Engineer: A tyrosine on a loop, between a helical patch and a strand, marks this site on an ABM domain-containing protein from Bacillaceae. The binder is a nanobody.

The target is: MVVEHAMLIIKKELVEEFIKTINEAFPILSSSEGYLSHKLLRNKENPTQFILVVNWRNLEDHLDGFVGSAKFKKWDSILSRFYDSYPNVLHYTEVTYWV

The starting nanobody is: EVQLVESGGGVVQPGRSLRLSCAASGFKLSTSVMHWVRQAPGKGLEWIGYINYGGHTNYNPSLKSLVTISRDDSTNTLYLQMNSLRAEDTAIYYCAKAPLLVQNPGNLDGLEYWGKGTLVTVSS

Computed backbone of the complex, before any changes:
């Protein structure tokens, strides 16, 4: 399992429309092969910033399966006008160690 | 194997335009963040700009009016269009690939694969 972490920095005047629009767009993301789950987090200190967290079966399902697909082109065409800067995306694996 | 091969360099007169190419293999440009970087004789590396996996561009503010980055996903080829060339644009021009989807404007330290470069000489 790989965790996508997308930093979303949204134009101040478009934040409420963005929230509505991305919620309507999530079926495009969730229809992708290897998608497992997602959550959208809003930064409390800077409420124009969000983190989209997506759990993928593996890295290739995100990169080749989604980003390299027509589904991503549709996703991007719906959302890109909201971005104050284009999303910075990193990938993580869960650390299964604890106290 | 990731490979990047720049071409299109040469001697051009001041005021002319030139388009450089970067042929990519071993990965898809459409799922990558690609940069153009140049190095003038005796100078450090200067970041020109990038094109990201969504096709969106970001440019060095000092060069923004003179350059355009584009790509052709069907041929997996990255381009740099340069206009109104000046003697100070004489440099070796490189294309470079960021890791995965990382897109840090102006940050050259994070670039993982580089071409060998193509020389552009602006001379009358």
């Amino acid at each position: 399992m790989v965790v996508e972490h997308a930093m979303l920095i949204i134009k101040k005047e478009l934040v409420e429309e963005f929230i509505k629009t991305i919620n309507e767009a999530f079926p495009i993301l969730s229809s992708s092969e290897g998608y497992l789950s997602h959550k959208l987090l809003r930064n409390k200190e800077n409420p124009t910033q969000f983190i989209l967290v997506v759990n993928w079966r593996n890295l290739e399902d995100h990169l080749d399966g989604f980003v390299g697909s027509a589904k991503f082109k549709k996703w991007d065409s719906i959302l890109s006008r909201f971005y104050d800067s284009y999303p910075n995306v990193l990938h993580y694996t869960e650390v299964t160690y604890w106290v | 194997e990731v490979q990047l091969v720049e071409s299109g360099g040469g001697v051009v007169q001041p005021g002319r335009s030139l388009r450089l190419s970067c042929a990519a293999s071993g990965f898809k440009l459409s799922t990558s963040v690609m940069h153009w970087v140049r190095q003038a004789p005796g100078k450090g590396l200067e970041w020109i700009g990038y094109i990201n996996y969504g096709g969106h561009t970001n440019y060095n503010p000092s060069l923004k009016s003179l350059v355009t980055i584009s790509r052709d996903d069907s041929t997996n080829t990255l381009y740099l269009q340069m206009n109104s060339l000046r003697a100070e644009d004489t440099a070796i021009y490189y294309c470079a690939k960021a890791p995965l989807l990382v897109q840090n404007p102006g940050n050259l330290d994070g670039l993982e694969y580089w071409g060998k470069g193509t020389l552009v000489t602006v001379s009358s």

Analyst: That tyrosine is Y86, numbering each chain sequentially rather than by an antibody scheme. The binder's N52, Y53 and H56 in CDR2 and Q103 in CDR3 gather around it. All structures and outcomes here are computed predictions, unverified by measurement.

Engineer: Describe the change in predicted affinity from Y53L/G54E/L101K/N104Y.

Analyst: It falls sharply, and no reliable pose remains. Binder Y53 originally lies against the target's V67, F72 and Y86, and binder L101 against its L63, V89 and H91. Losing a ring and bringing charges to this largely nonpolar surface probably hurts, though no single mutation can be blamed.

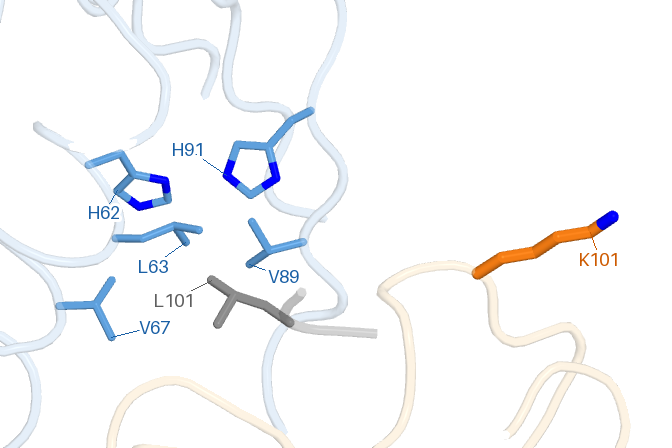
L101K is laid onto the earlier pose near target L63, V89 and H91, with the old side chain gray, the new one orange and target residues blue. Each close-up shows one of several predicted models, with close polar atoms joined by dashes; the text follows the consensus of the predictions, so the two can differ.

Engineer: True or false: with Q103I/N104Y, the binder no longer binds as well as the running best.

Analyst: True, it is predicted to bind far less well, with no dependable placement. Binder Q103 hydrogen-bonds to the target backbone at Y86 and P87, which an isoleucine side chain cannot do. That may matter more than replacing N104, which only grazes target N88.

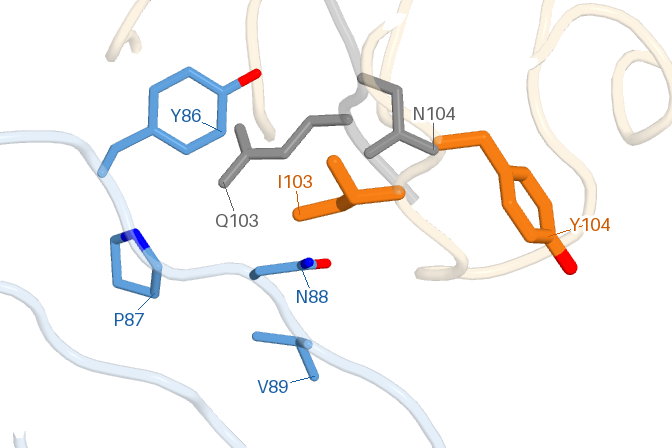
Q103I/N104Y is shown beside target Y86, P87 and N88.

Engineer: What does V102L do to binding?

Analyst: It greatly weakens predicted binding. Binder V102 only skims the target's V89 and L90, yet with leucine the pose becomes uncertain. The contacts don't explain why.

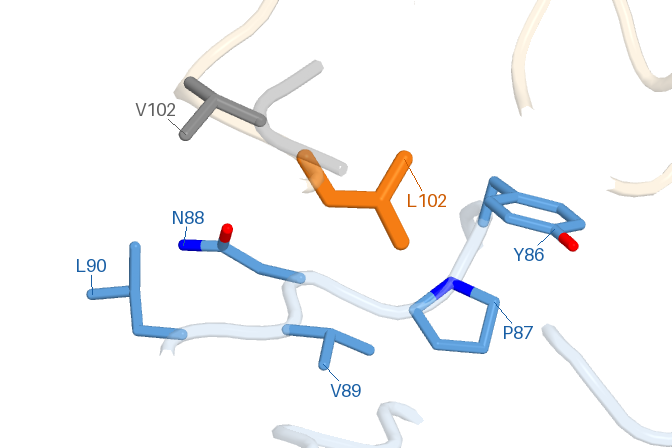
V102L is shown beside target N88, V89 and L90.

Engineer: If S30D/Y53A went into the binder, would the complex be more or less stable?

Analyst: Much less stable in the prediction, with no trustworthy pose. Binder S30, in CDR1, hardly reaches target V67, so the likelier cause is removing the ring that covers the target's V67, F72 and Y86.

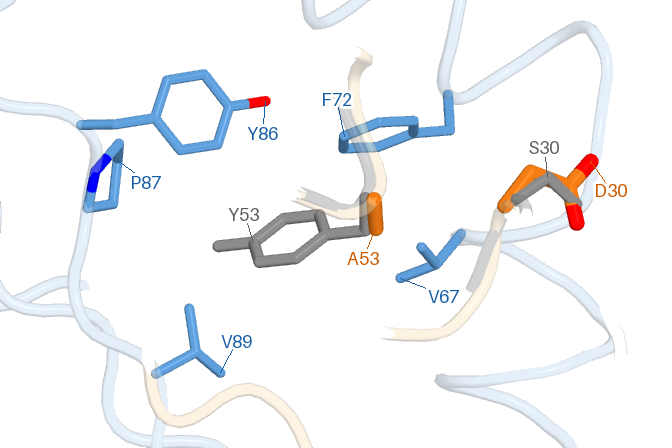
S30D/Y53A is laid onto the earlier pose near target V67, F72 and Y86.

Engineer: How does L100G alter the way the binder recognises the target?

Analyst: Predicted recognition improves greatly, making this the running best. Position 100 has little contact before or after, but its CDR3 neighbours gain. Binder L101 now forms a backbone-to-backbone hydrogen bond with target V89, V102 rests on target L90, and the Q103 backbone bonds to target N88. Glycine's flexibility may let the loop settle along the strand, outweighing the loss of H56's bond to target D76 and L101's contact with target H91.

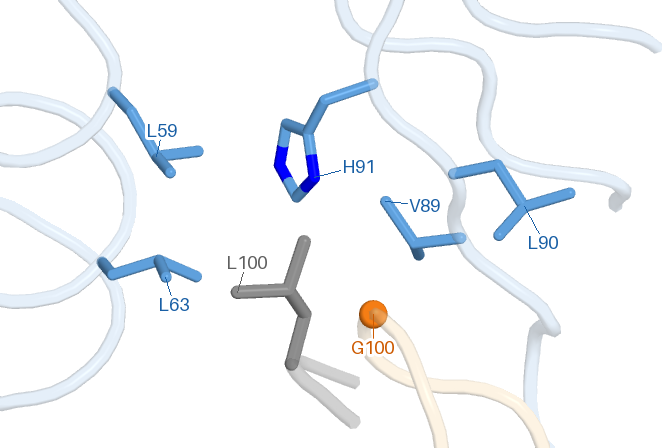
L100G is shown with target L63, V89, L90 and H91.

Engineer: Relative to the running best, would S30G/Y53T be expected to raise or lower binding?

Analyst: Lower it, most likely, and by a lot. In the running best, binder Y53 also hydrogen-bonds to the backbone of target P87. Threonine still meets the target's V67 and F72 but loses Y86 and that bond, presumably for lack of reach. Binder N52's contact with Y86 and a Q103 bond to target N88 also go, although H56 regains target D76. Position 30 stays marginal.

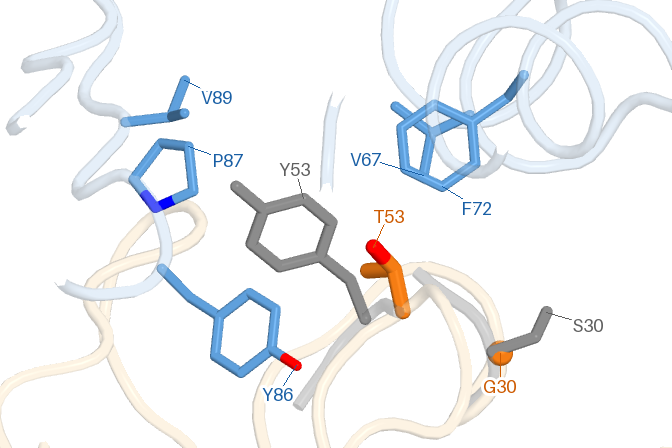
S30G/Y53T is shown with target V67, F72, Y86 and P87.

Engineer: How does predicted affinity change with G54A/Q103N?

Analyst: It rises, and both mutations carry forward. Alanine's methyl sits against the target's F72 and Y86, which glycine scarcely reaches, while the shorter N103 keeps glutamine's contacts. Binder N104 gains a hydrogen bond to target N88, though N52 leaves target Y86 and Y53 leaves target V67. Filling space beside the rings plausibly helps, but this step doesn't separate the mutations.

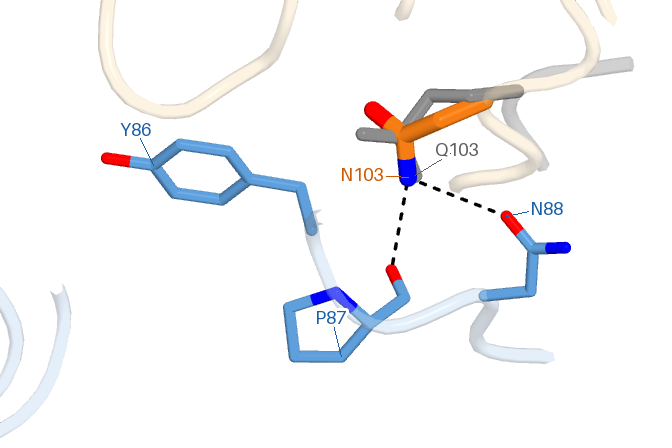
Q103N is shown beside target Y86, P87 and N88.

Engineer: True or false: K28N/H56Y/V102N/N104T binds less well than the running best.

Analyst: True, predicted binding is far weaker. Binder K28's salt bridge to target D64 disappears, as do hydrogen bonds from Y53 to target P87 and from N103 to target N88. The other mutated positions keep their partners, although polar N102 may be a poor match for the target's nonpolar L90.

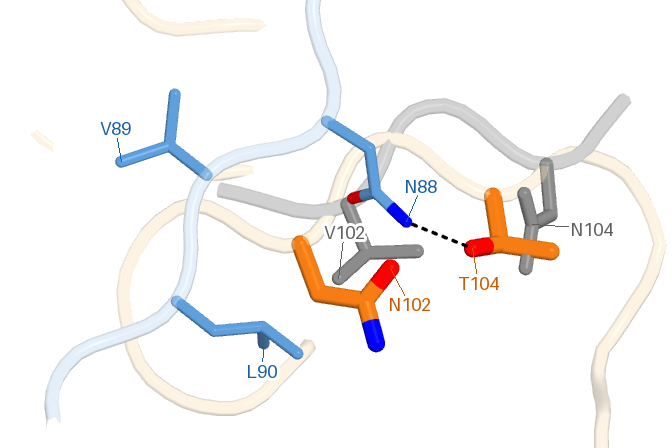
V102N/N104T is shown along target N88, V89 and L90.

Engineer: What does L29I/N58Q/V102L/N104I do to binding?

Analyst: It strengthens predicted binding and becomes the running best. Binder L102 spreads over target N88 as well as L90, while I104 gives up the hydrogen bond to N88. Positions 29 and 58 make no lasting contact either way. V102L alone is harmful in the starting design, so its surroundings seem to matter. Perhaps G100 lets the loop accommodate it, but the gain belongs to the whole set.

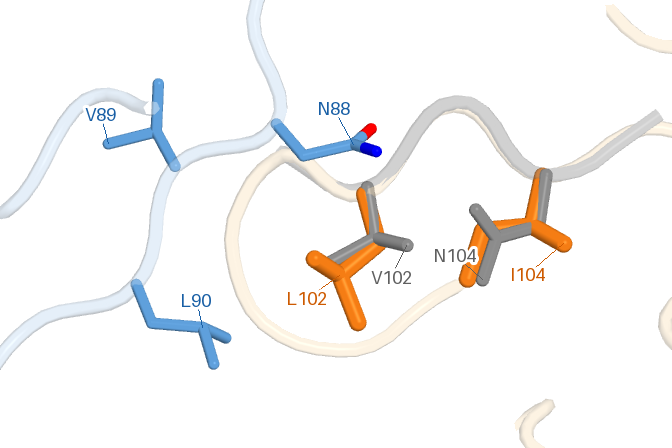
V102L/N104I is shown along target N88, V89 and L90.

Engineer: Would S30R/A54G/N107D/D109G make the complex more or less stable?

Analyst: About equally stable, as modelled, so the running best stays. Binder position 54 loses its snug fit against the target's F72 and Y86. Meanwhile R30 reaches target G68, K28 forms a salt bridge with target D64, N52 returns to Y86, and H56 bonds to target D76. These changes may cancel out. Positions 107 and 109 have no steady contact.

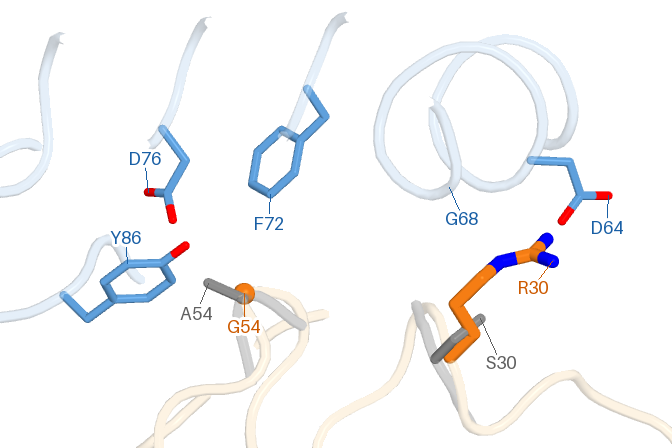
S30R/A54G is shown with target G68, F72 and Y86.

Engineer: How does H56M alter recognition?

Analyst: Predicted recognition is essentially unchanged, and the mutation isn't kept. Methionine leans on target Y86 as histidine does, although binder A54 slips off target F72. That contact with Y86 apparently doesn't require histidine's ring.

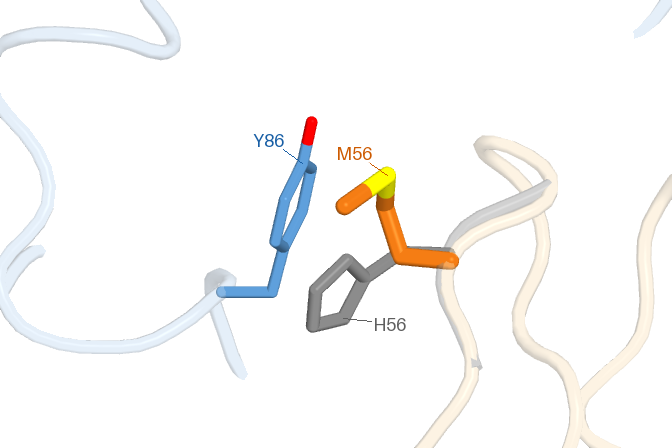
H56M is shown against target Y86.

Engineer: Would K28T/Y53L/L101F/L102F be expected to raise or lower binding?

Analyst: Most likely lower it, by a wide margin, and the binder sits differently. T28 loses target D64, and L53 merely brushes target V67. F101 shifts toward the target's V67 and F72, losing the backbone bond to V89, while F102 leaves the target's N88 and L90 for F72, Y83, P87 and V89. The bulkier rings may not fit the earlier arrangement, but losing Y53 could also be responsible.

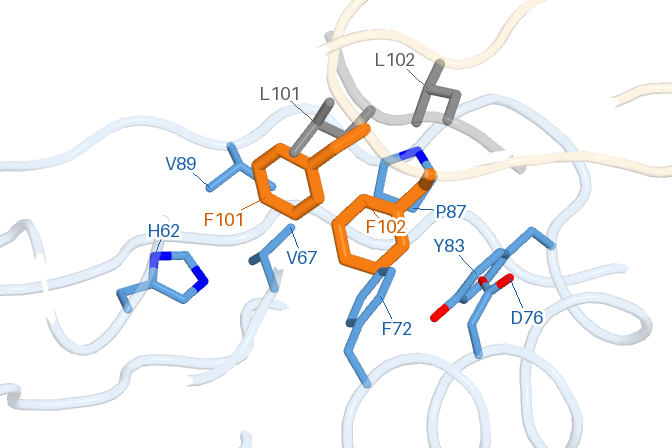
L101F/L102F is shown near target F72, Y83 and V89, with the old binder laid onto the new pose.

Engineer: Describe what happens to predicted affinity with L102D/N103I.

Analyst: It falls steeply. Binder D102 hardly engages the target's N88 and L90, where leucine fits closely. I103 lies against the target's Y86, P87 and N88 and keeps its backbone bond to N88, but the amide's hydrogen bonds to P87 and N88 vanish. The chemistry looks reversed, with a charge facing nonpolar surface and a hydrocarbon facing polar groups.

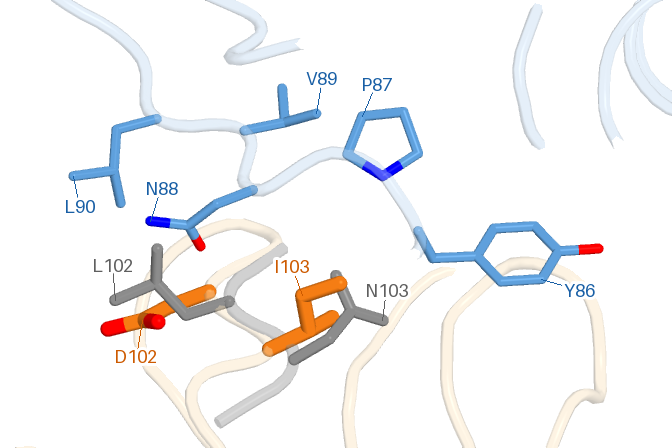
L102D/N103I is shown with target P87, N88 and L90.

Engineer: True or false: with K28Q/Y53F/A54S/L101G, binding falls short of the running best.

Analyst: True, far short in the prediction, and no convincing pose emerges. Glycine removes the binder side chain that rests on the target's L63 and V89, and phenylalanine lacks the hydroxyl that bonds to target P87. The binder's partners for target D64 and F72 change too, so the blame can't be divided.

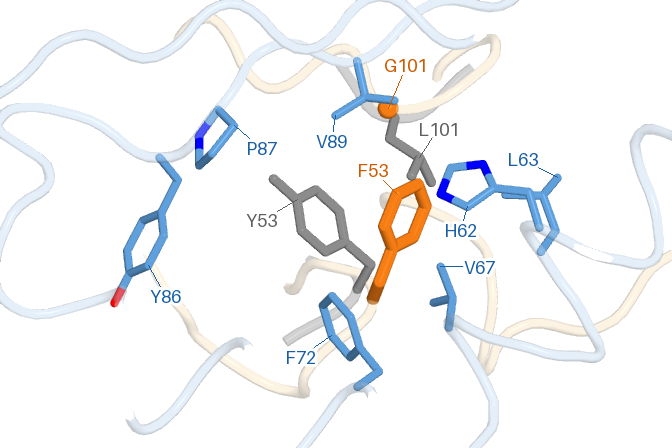
Y53F/L101G is shown with target L63, F72, P87 and V89.

Engineer: What does Y53F do to binding on its own?

Analyst: It weakens predicted binding. The ring keeps target F72 and picks up V67, but loses Y86 and the hydrogen bond to the P87 backbone. Only the hydroxyl is removed, which suggests that it both bonds to the target and helps position the ring.

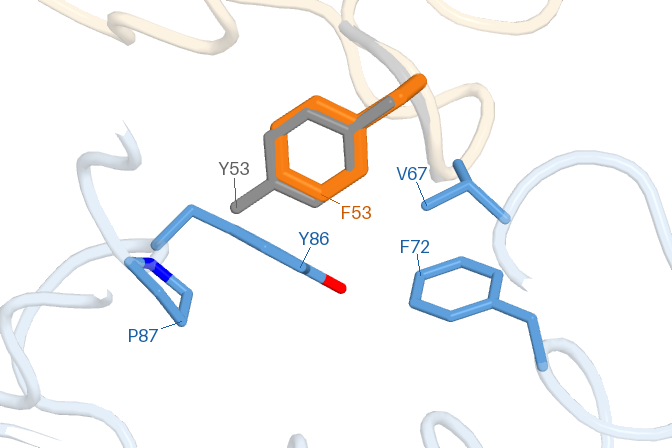
Y53F is shown with target V67, F72, Y86 and P87.

Engineer: With T31I/Y53F, would the complex be more or less stable?

Analyst: Less stable than the running best, as computed. In CDR1, I31 keeps threonine's contacts with the target's L63 and V67 and adds D64, which also forms a salt bridge with binder K28. F53 touches target Y86 this time, but the P87 bond is still absent, and binder N103 loses a bond to target N88. Extra packing apparently doesn't replace the hydroxyl.

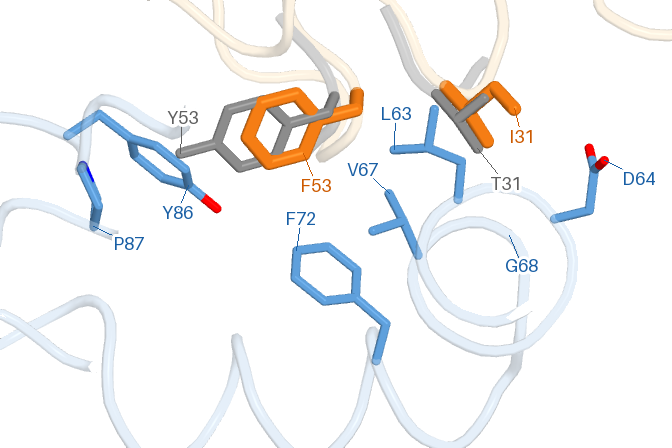
T31I/Y53F is shown with target L63, D64, V67, Y86 and P87.

Engineer: Which design is best overall?

Analyst: The one carrying L29I/G54A/N58Q/L100G/V102L/Q103N/N104I. It is predicted to bind far better than the start, with a confidently modelled interface.

Its sequence is: EVQLVESGGGVVQPGRSLRLSCAASGFKISTSVMHWVRQAPGKGLEWIGYINYAGHTQYNPSLKSLVTISRDDSTNTLYLQMNSLRAEDTAIYYCAKAPGLLNIPGNLDGLEYWGKGTLVTVSS

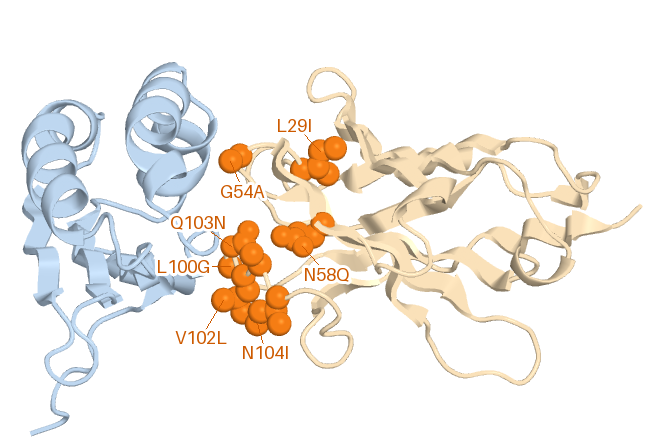
The whole final complex is shown with the target pale blue, the binder pale orange and side chains that differ from the start as orange spheres.

Engineer: What does this target want from a binder?

Analyst: The predictions favor a CDR3 that hydrogen-bonds along the target's strand at N88 and V89. In the binder, that means glycine at 100, leucine at 101 against target L63 and V89, a nonpolar residue at 102 over target L90, and an amide at 103 for target P87 and N88. Leucine at 102 depends on the surrounding sequence.

In CDR2, they favor tyrosine at 53, with its ring against target F72 and Y86 and its hydroxyl at the P87 backbone. A small residue suits 54, and 56 accepts histidine or methionine. Binder K28 and T31 cover the helical patch at target L63, D64 and V67.

They argue against replacing Y53, even with phenylalanine. Less certainly, since these come in combinations, they disfavor replacing L101, putting polar or aromatic residues at 102, and using isoleucine at 103.